# Mutating a nanobody against a Levilactobacillus spicheri acetyltransferase

Target, an acetyltransferase from Levilactobacillus spicheri: MSLTEAPGRLTIVENDQLLASLHYLTLADDTWVLEQIFVRPSQSTDLAVQLLKRFTSLANAAAVPVKLLDPYAKTYFATYPVLDHLADHQLPVRGPGAVRPVD

Starting nanobody, numbered sequentially along the chain: DVQLQESGGGLVQAGGSLRLSCAASGSISSLDIIGWWRQAPGKEREFVARITRSGSIKLADSVKGRFTISIDSAENTLALQMNRLKPEDTAVYYCFAIRSRVYWGQGTQVTVSS

Folding the sequences together gives this model.
Amino acid sequence: MSLTEAPGRLTIVENDQLLASLHYLTLADDTWVLEQIFVRPSQSTDLAVQLLKRFTSLANAAAVPVKLLDPYAKTYFATYPVLDHLADHQLPVRGPGAVRPVD
Amino acid sequence: DVQLQESGGGLVQAGGSLRLSCAASGSISSLDIIGWWRQAPGKEREFVARITRSGSIKLADSVKGRFTISIDSAENTLALQMNRLKPEDTAVYYCFAIRSRVYWGQGTQVTVSS
Repeated sequence: MSLTEAPGRLTIVENDQLLASLHYLTLADDTWVLEQIFVRPSQSTDLAVQLLKRFTSLANAAAVPVKLLDPYAKTYFATYPVLDHLADHQLPVRGPGAVRPVD
Repeated sequence: DVQLQESGGGLVQAGGSLRLSCAASGSISSLDIIGWWRQAPGKEREFVARITRSGSIKLADSVKGRFTISIDSAENTLALQMNRLKPEDTAVYYCFAIRSRVYWGQGTQVTVSS
């Protein structure tokens, strides 16, 4: 099982079968928009968490504002406020990447 | 995999200047983002500056007007020009890059004495 990346897409693939994916796009003002997360019905939601952790690492290192559209991601980041610059009606969160899971 | 090597750190008096460089193992033009973070003694890492593939630049508020970030395509290096340095700028400076994941250099020490 390997995590692969393309522009705006993170995927988990096993034996040429897509198991999960996270799709995001970059706006002209460098805001990243997390659009959708898919997990194959037979797979654990742990795959979504793996994708969200990678996305967080990328977005925080890039110091970009993030907007969330995907409902699972909204719940995840409400529970684990680890994005440094969550743009959607929240106070700015500052800190060293994904090391602050409760803020 | 992307390998990153910083250089240009050192000791400088307050008000002085330094220029950091970061060499990348492969074309910088193929990276999504390249830039700098720093970590002062006893503090968490702090974002400094980055350039996106489209050429968009972001600088931390604490360094705006004093630091300039640039890419030298011919030398395949990232540069950070640091002017009007303050003791508060003392830190280990890390080059970072994003393509499929975050890659980090080993860091270069910058020390600004008063």

All structures and binding changes here come from computational modelling, not measurement.

## Trial 1

Q: What does S56->A + I98->T do to complex formation?

A: The prediction disfavours it, so the starting design remains the current lead. Originally, S56 in CDR2 hydrogen-bonds to target D30, and I98 in CDR3 packs against target L58, A61 and A62. The variant has no reliable pose. Losing either the hydroxyl or the hydrophobic bulk could be responsible.

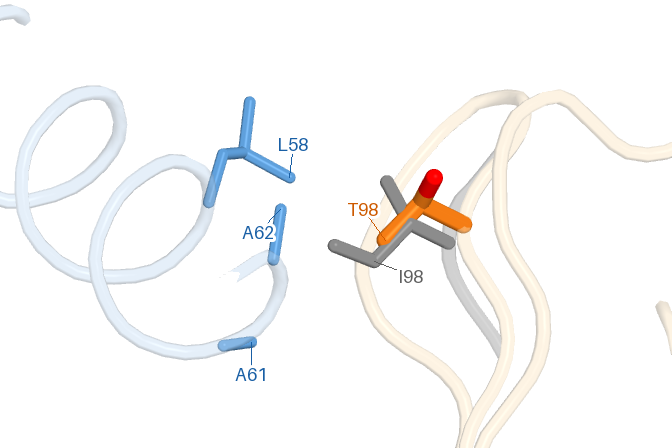
I98->T beside target L58, A61 and A62, with the old side chain gray, the new one orange and the target blue. In every panel, a dashed line is a polar contact in that particular model; some don't hold up in repeat predictions, and the text doesn't count them.

## Trial 2

Q: Does I33->V + S100->G gain or lose affinity?

A: It gains predicted affinity and becomes the current lead. In CDR1, V33 keeps isoleucine's contact with target A62. In CDR3, S100's backbone hydrogen bond to target R54 disappears, and glycine only grazes target E5, L10, R54 and L58. Added flexibility may help, but neither mutation can be credited alone.

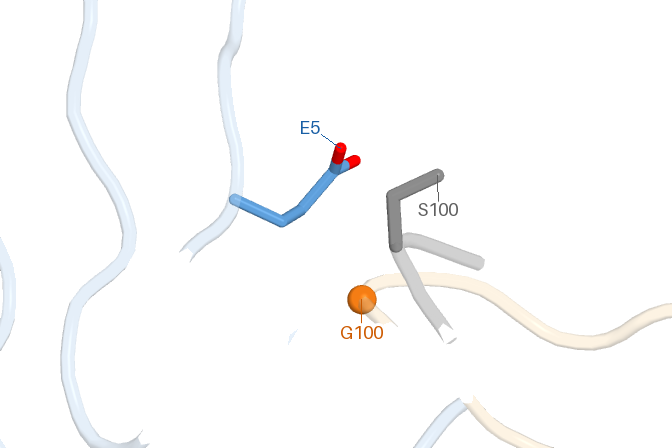
S100->G near target E5.

## Trial 3

Q: Should we expect T52->S + G100->N to change binding?

A: Predicted binding holds steady, and neither mutation is kept. T52 in CDR2 hydrogen-bonds to and packs against target D30, whereas serine hardly reaches it. N100 just brushes target R54. Both small polar replacements seem tolerated, unless their effects cancel.

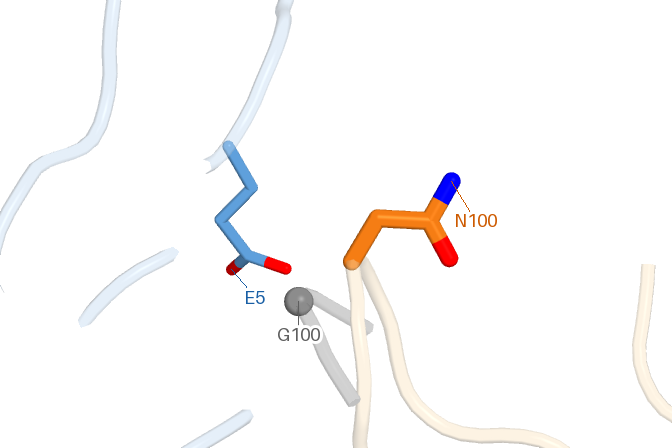
G100->N near target E5.

## Trial 4

Q: How does S56->R affect complex formation?

A: It is predicted to make little difference, so serine stays. Arginine replaces the hydrogen bond to target D30 with a salt bridge and packs against target D29 and D30. Meanwhile, binder K58 loses its hydrogen bond to the target's A63 backbone, perhaps offsetting the charge pairing.

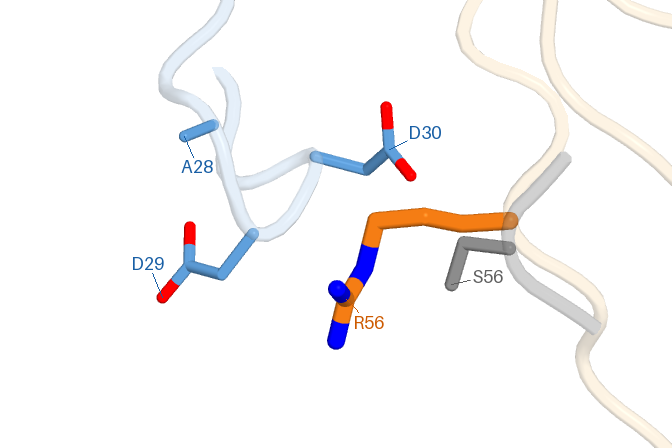
S56->R beside target A28, D29 and D30.

## Trial 5

Q: Is affinity higher or lower with S54->P?

A: Neither, in the model, and the current lead stands. S54 in CDR2 hydrogen-bonds to target D30, while proline makes no lasting contact. That bond looks dispensable, possibly because neighbouring binder residues also engage D30.

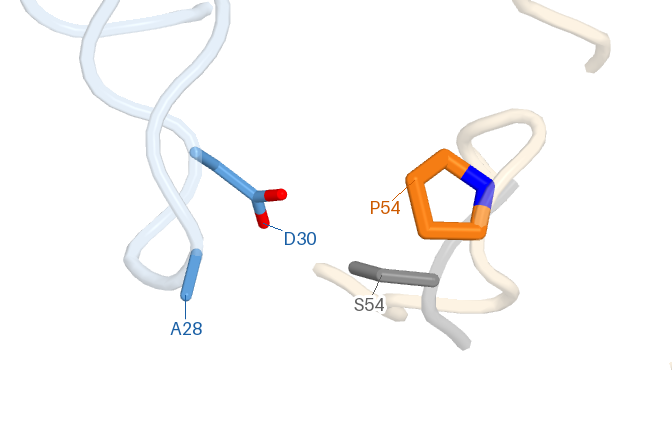
S54->P near target A28 and D30.

## Trial 6

Q: Does T52->I leave binding intact or change it?

A: Predicted binding stays about level, and threonine is retained. Isoleucine still packs against target D30 but has no hydroxyl to hydrogen-bond with it. This bond, too, appears optional.

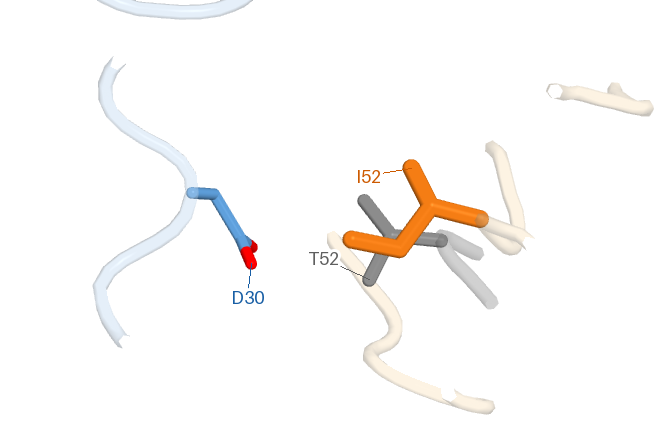
T52->I beside target D30.

## Trial 7

Q: What happens to complex formation with I98->K?

A: It is predicted to be strongly disfavoured, and the mutation is dropped. Isoleucine rests on target L58, A61 and A62, but with lysine the model finds no dependable pose. Burying a charge against this nonpolar helix surface is probably costly. A need for hydrophobicity would also fit the threonine variant in trial 1.

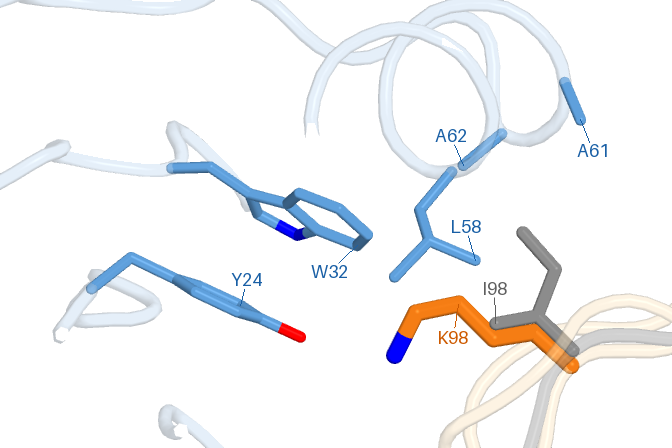
I98->K, laid onto the earlier design's pose, with target Y24, W32, L58, A61 and A62.

## Trial 8

Q: Does F96->D raise or lower affinity?

A: Predicted affinity falls sharply, so phenylalanine stays. Its CDR3 ring covers target A61 and A62, whereas the aspartate variant cannot be placed with confidence. Alanine methyl groups offer a carboxylate nothing to replace the water it would shed.

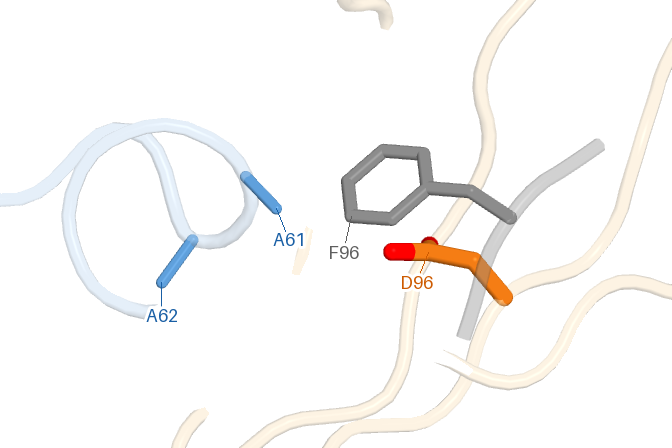
F96->D beside target A61 and A62.

## Trial 9

Q: Should we expect binding to shift with K58->I?

A: Yes, predicted binding becomes much weaker, and the mutation is discarded. K58 in CDR2 hydrogen-bonds to the target's A63 backbone, while isoleucine leaves the pose uncertain. That bond vanished harmlessly in trial 4, so lysine's charge or flexible, unbranched shape may matter more.

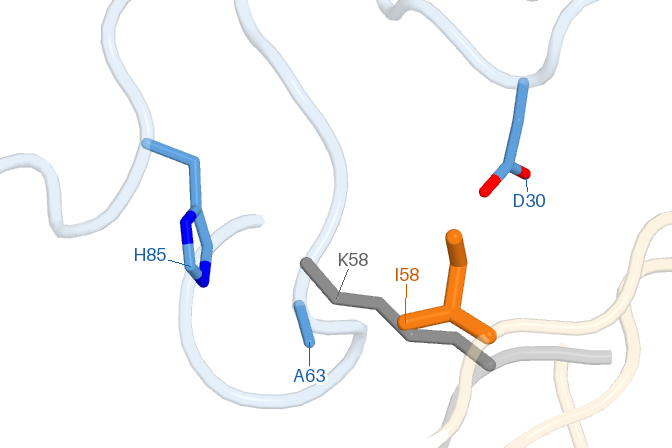
K58->I near target D30, A63 and H85.

## Trial 10

Q: How does complex formation respond to V33->W?

A: The model strongly disfavours it, so valine remains. Valine packs against target A62, as isoleucine did, but tryptophan yields no trustworthy pose. Its large ring probably overfills a space suited to aliphatic side chains.

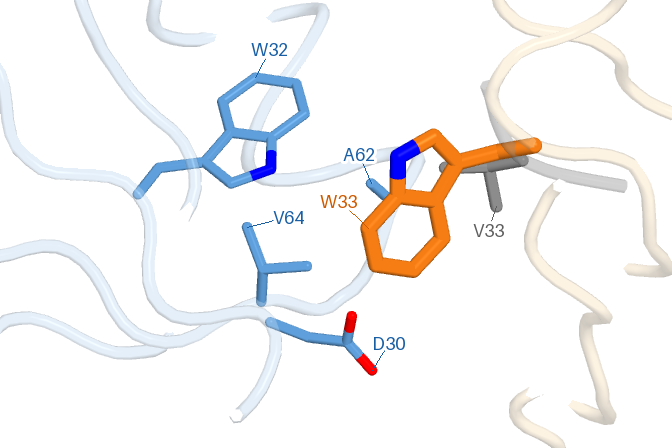
V33->W among target D30, W32, A62 and V64.

## Trial 11

Q: Does F96->R gain or lose affinity?

A: It is predicted to lose a great deal and is set aside. Phenylalanine's packing on target A61 and A62 again gives way to an unresolved pose. With both charges faring badly, this site appears to need a nonpolar partner.

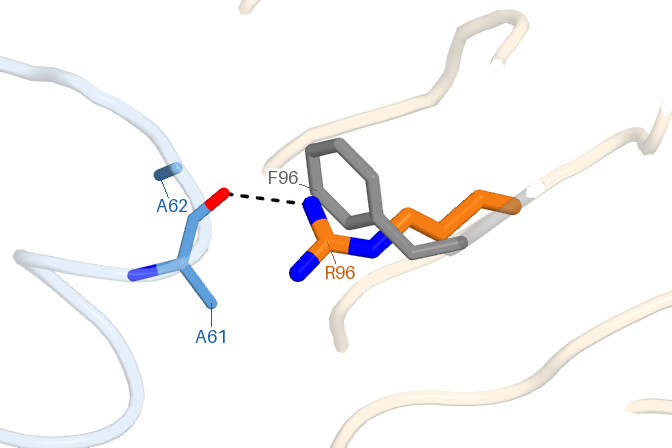
F96->R beside target A61 and A62.

## Trial 12

Q: Does R50->K preserve binding or alter it?

A: Predicted binding is roughly preserved, and arginine stays in CDR2. Lysine keeps the hydrogen bond to the target's A62 backbone and adds a salt bridge to target D30. However, binder V33, S56 and K58 lose their respective contacts with target A62, D30 and A63, which may balance the gain.

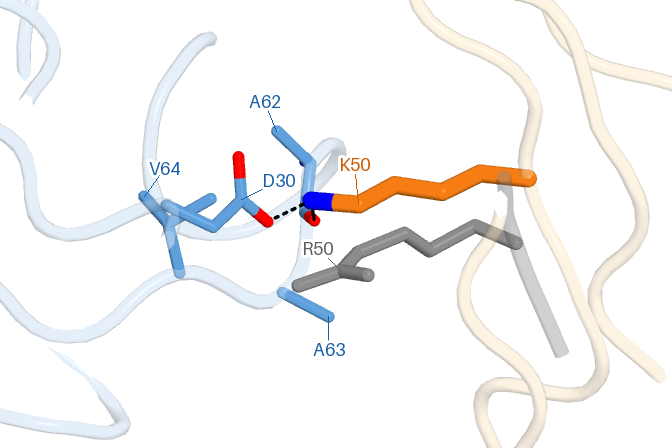
R50->K near target D30, A62, A63 and V64.

## Trial 13

Q: What does V102->L do to complex formation?

A: The prediction favours it, and the variant becomes the current lead. In CDR3, valine packs against target L58 and A61, and leucine against A61 alone. Binder I98 also loses its contact with A61. Leucine may fit the helix surface better, but the contacts do not explain the improvement.

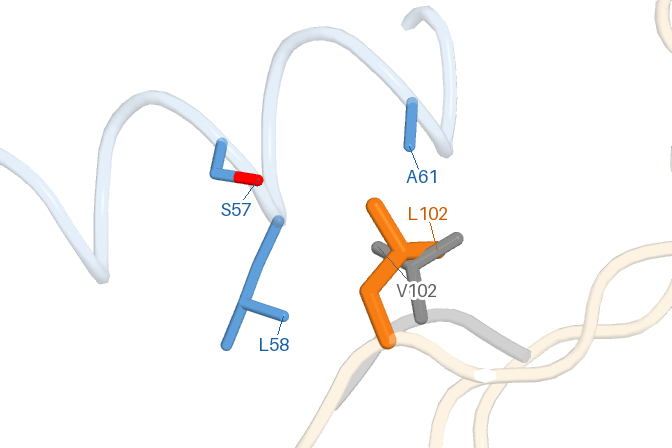
V102->L beside target S57, L58 and A61.

## Trial 14

Q: Is affinity higher or lower with R53->K + G100->L?

A: It is predicted to be lower, so neither mutation is kept. Position 53 in CDR2 has no persistent contact with either side chain. L100 skims target L10, R54 and L58 as glycine does, plus R9, while binder R50 gains packing on target A62. These contacts leave the decline unexplained.

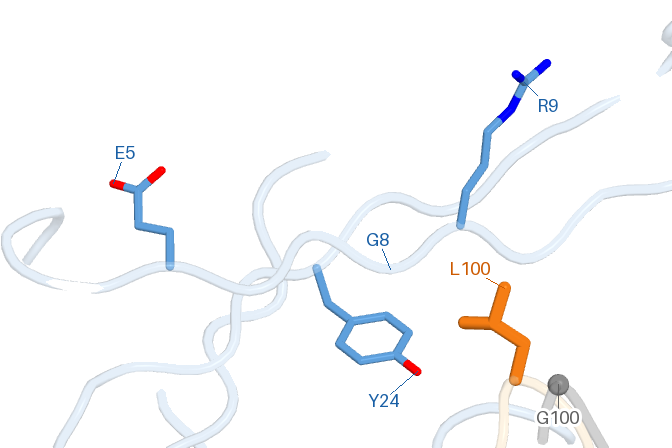
G100->L near target E5, G8, R9 and Y24.

## Trial 15

Q: Should we expect S54->I + G100->V to change binding?

A: Yes, predicted binding drops steeply, and the current lead holds. Binder S54 now only grazes target D30, and isoleucine grazes A28 as well. V100 trades glycine's faint contacts for packing on target E5 and A6. A branched side chain might strain CDR3, though the two mutations' effects cannot be separated.

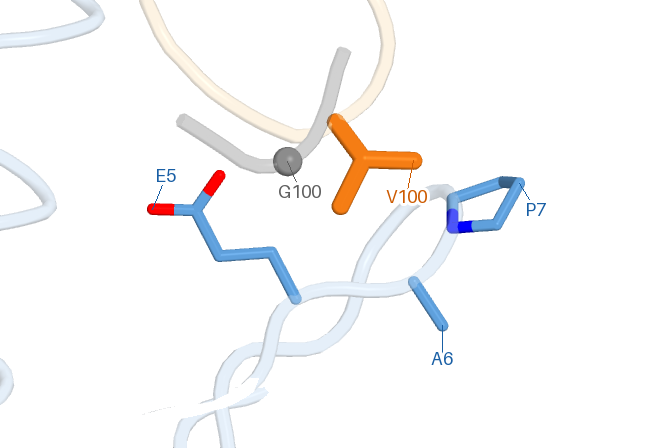
G100->V beside target E5, A6 and P7.

## Trial 16

Q: How does G100->F + R101->K affect complex formation?

A: It is predicted to be disfavoured, and both mutations are dropped. Unlike glycine, F100 packs against target E5, A6 and P7. Next along CDR3, R101 sits near the like-charged target R54, whereas K101 packs on target E5. Binder R50 gains a hydrogen bond to the target's A63 backbone. These apparent gains do not account for the outcome.

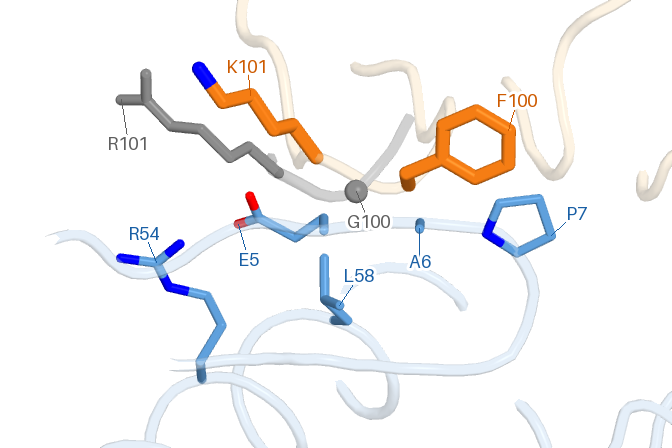
G100->F + R101->K with target E5, A6, P7, R54 and L58.

## Trial 17

Q: Does D32->Q raise or lower affinity?

A: Predicted affinity rises greatly, making this the current lead. D32 in CDR1 has no stable contact, but glutamine packs on target P7 and hydrogen-bonds to target Y24. Binder R101 also gains a salt bridge to target E5, and binder R50 a hydrogen bond to the target's A63 backbone. Glutamine's longer reach probably helps, as may removing a negative charge facing an acidic target surface.

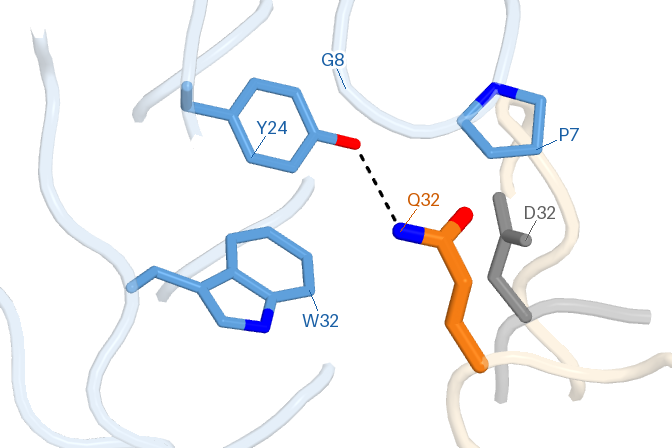
D32->Q among target P7, G8, Y24 and W32.

## Trial 18

Q: Does G100->I leave binding intact or change it?

A: Predicted binding weakens, so glycine stays. Isoleucine packs on target E5 and A6, which glycine only brushes. In exchange, binder I98 loses contact with target W32 and A62, and binder R101 stops packing on E5. This single mutation suggests that hydrophobic bulk here displaces useful neighbours, consistent with the leucine, valine and phenylalanine variants.

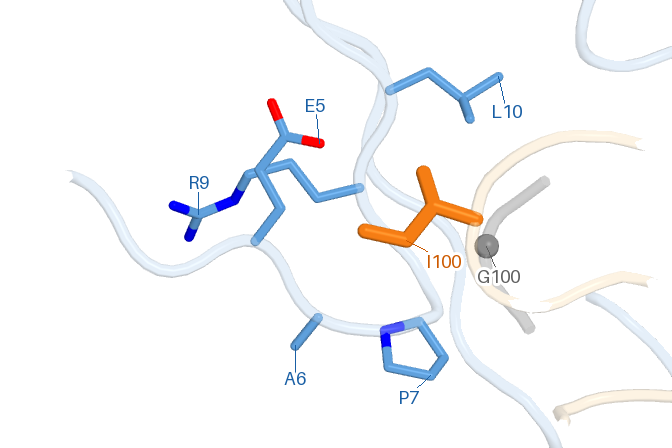
G100->I near target E5, A6, P7, R9 and L10.

## What this target wants

The best design combines I33->V + S100->G + V102->L + D32->Q. It has a confidently modelled interface and is predicted to bind far better than the start.

Final sequence: DVQLQESGGGLVQAGGSLRLSCAASGSISSLQVIGWWRQAPGKEREFVARITRSGSIKLADSVKGRFTISIDSAENTLALQMNRLKPEDTAVYYCFAIRGRLYWGQGTQVTVSS

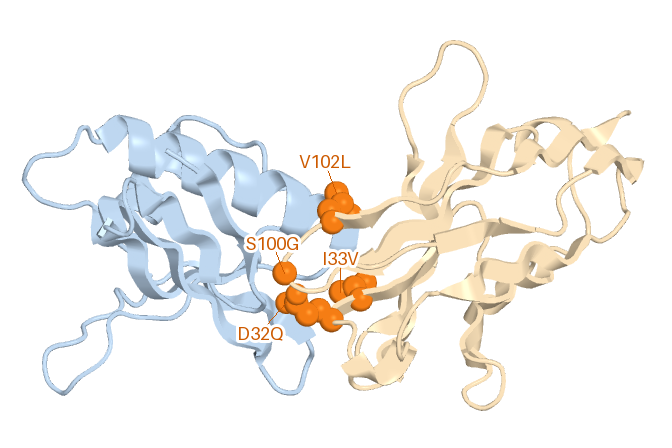
The final complex, with the target pale blue, the binder pale orange and side chains that differ from the start as orange spheres.

The predictions favour nonpolar cover over target L58, A61, A62 and A63. Binder F96, I98 and L102 supply it, alongside a compact V33 and the unmutated framework residues W37 and F47.

Around that patch, they favour glutamine at binder position 32, reaching target P7 and Y24, with binder R101 pairing with target E5. Binder K58 is worth keeping, and position 50 accepts either arginine or lysine for bonding to the target's backbone. Binder T52, S54 and S56 hydrogen-bond to target D30, but each tolerates a single substitution.

The predictions argue against charge at binder positions 96 and 98, tryptophan at 33, isoleucine at 58 and hydrophobic bulk at 100, where glycine serves well despite hardly contacting the target.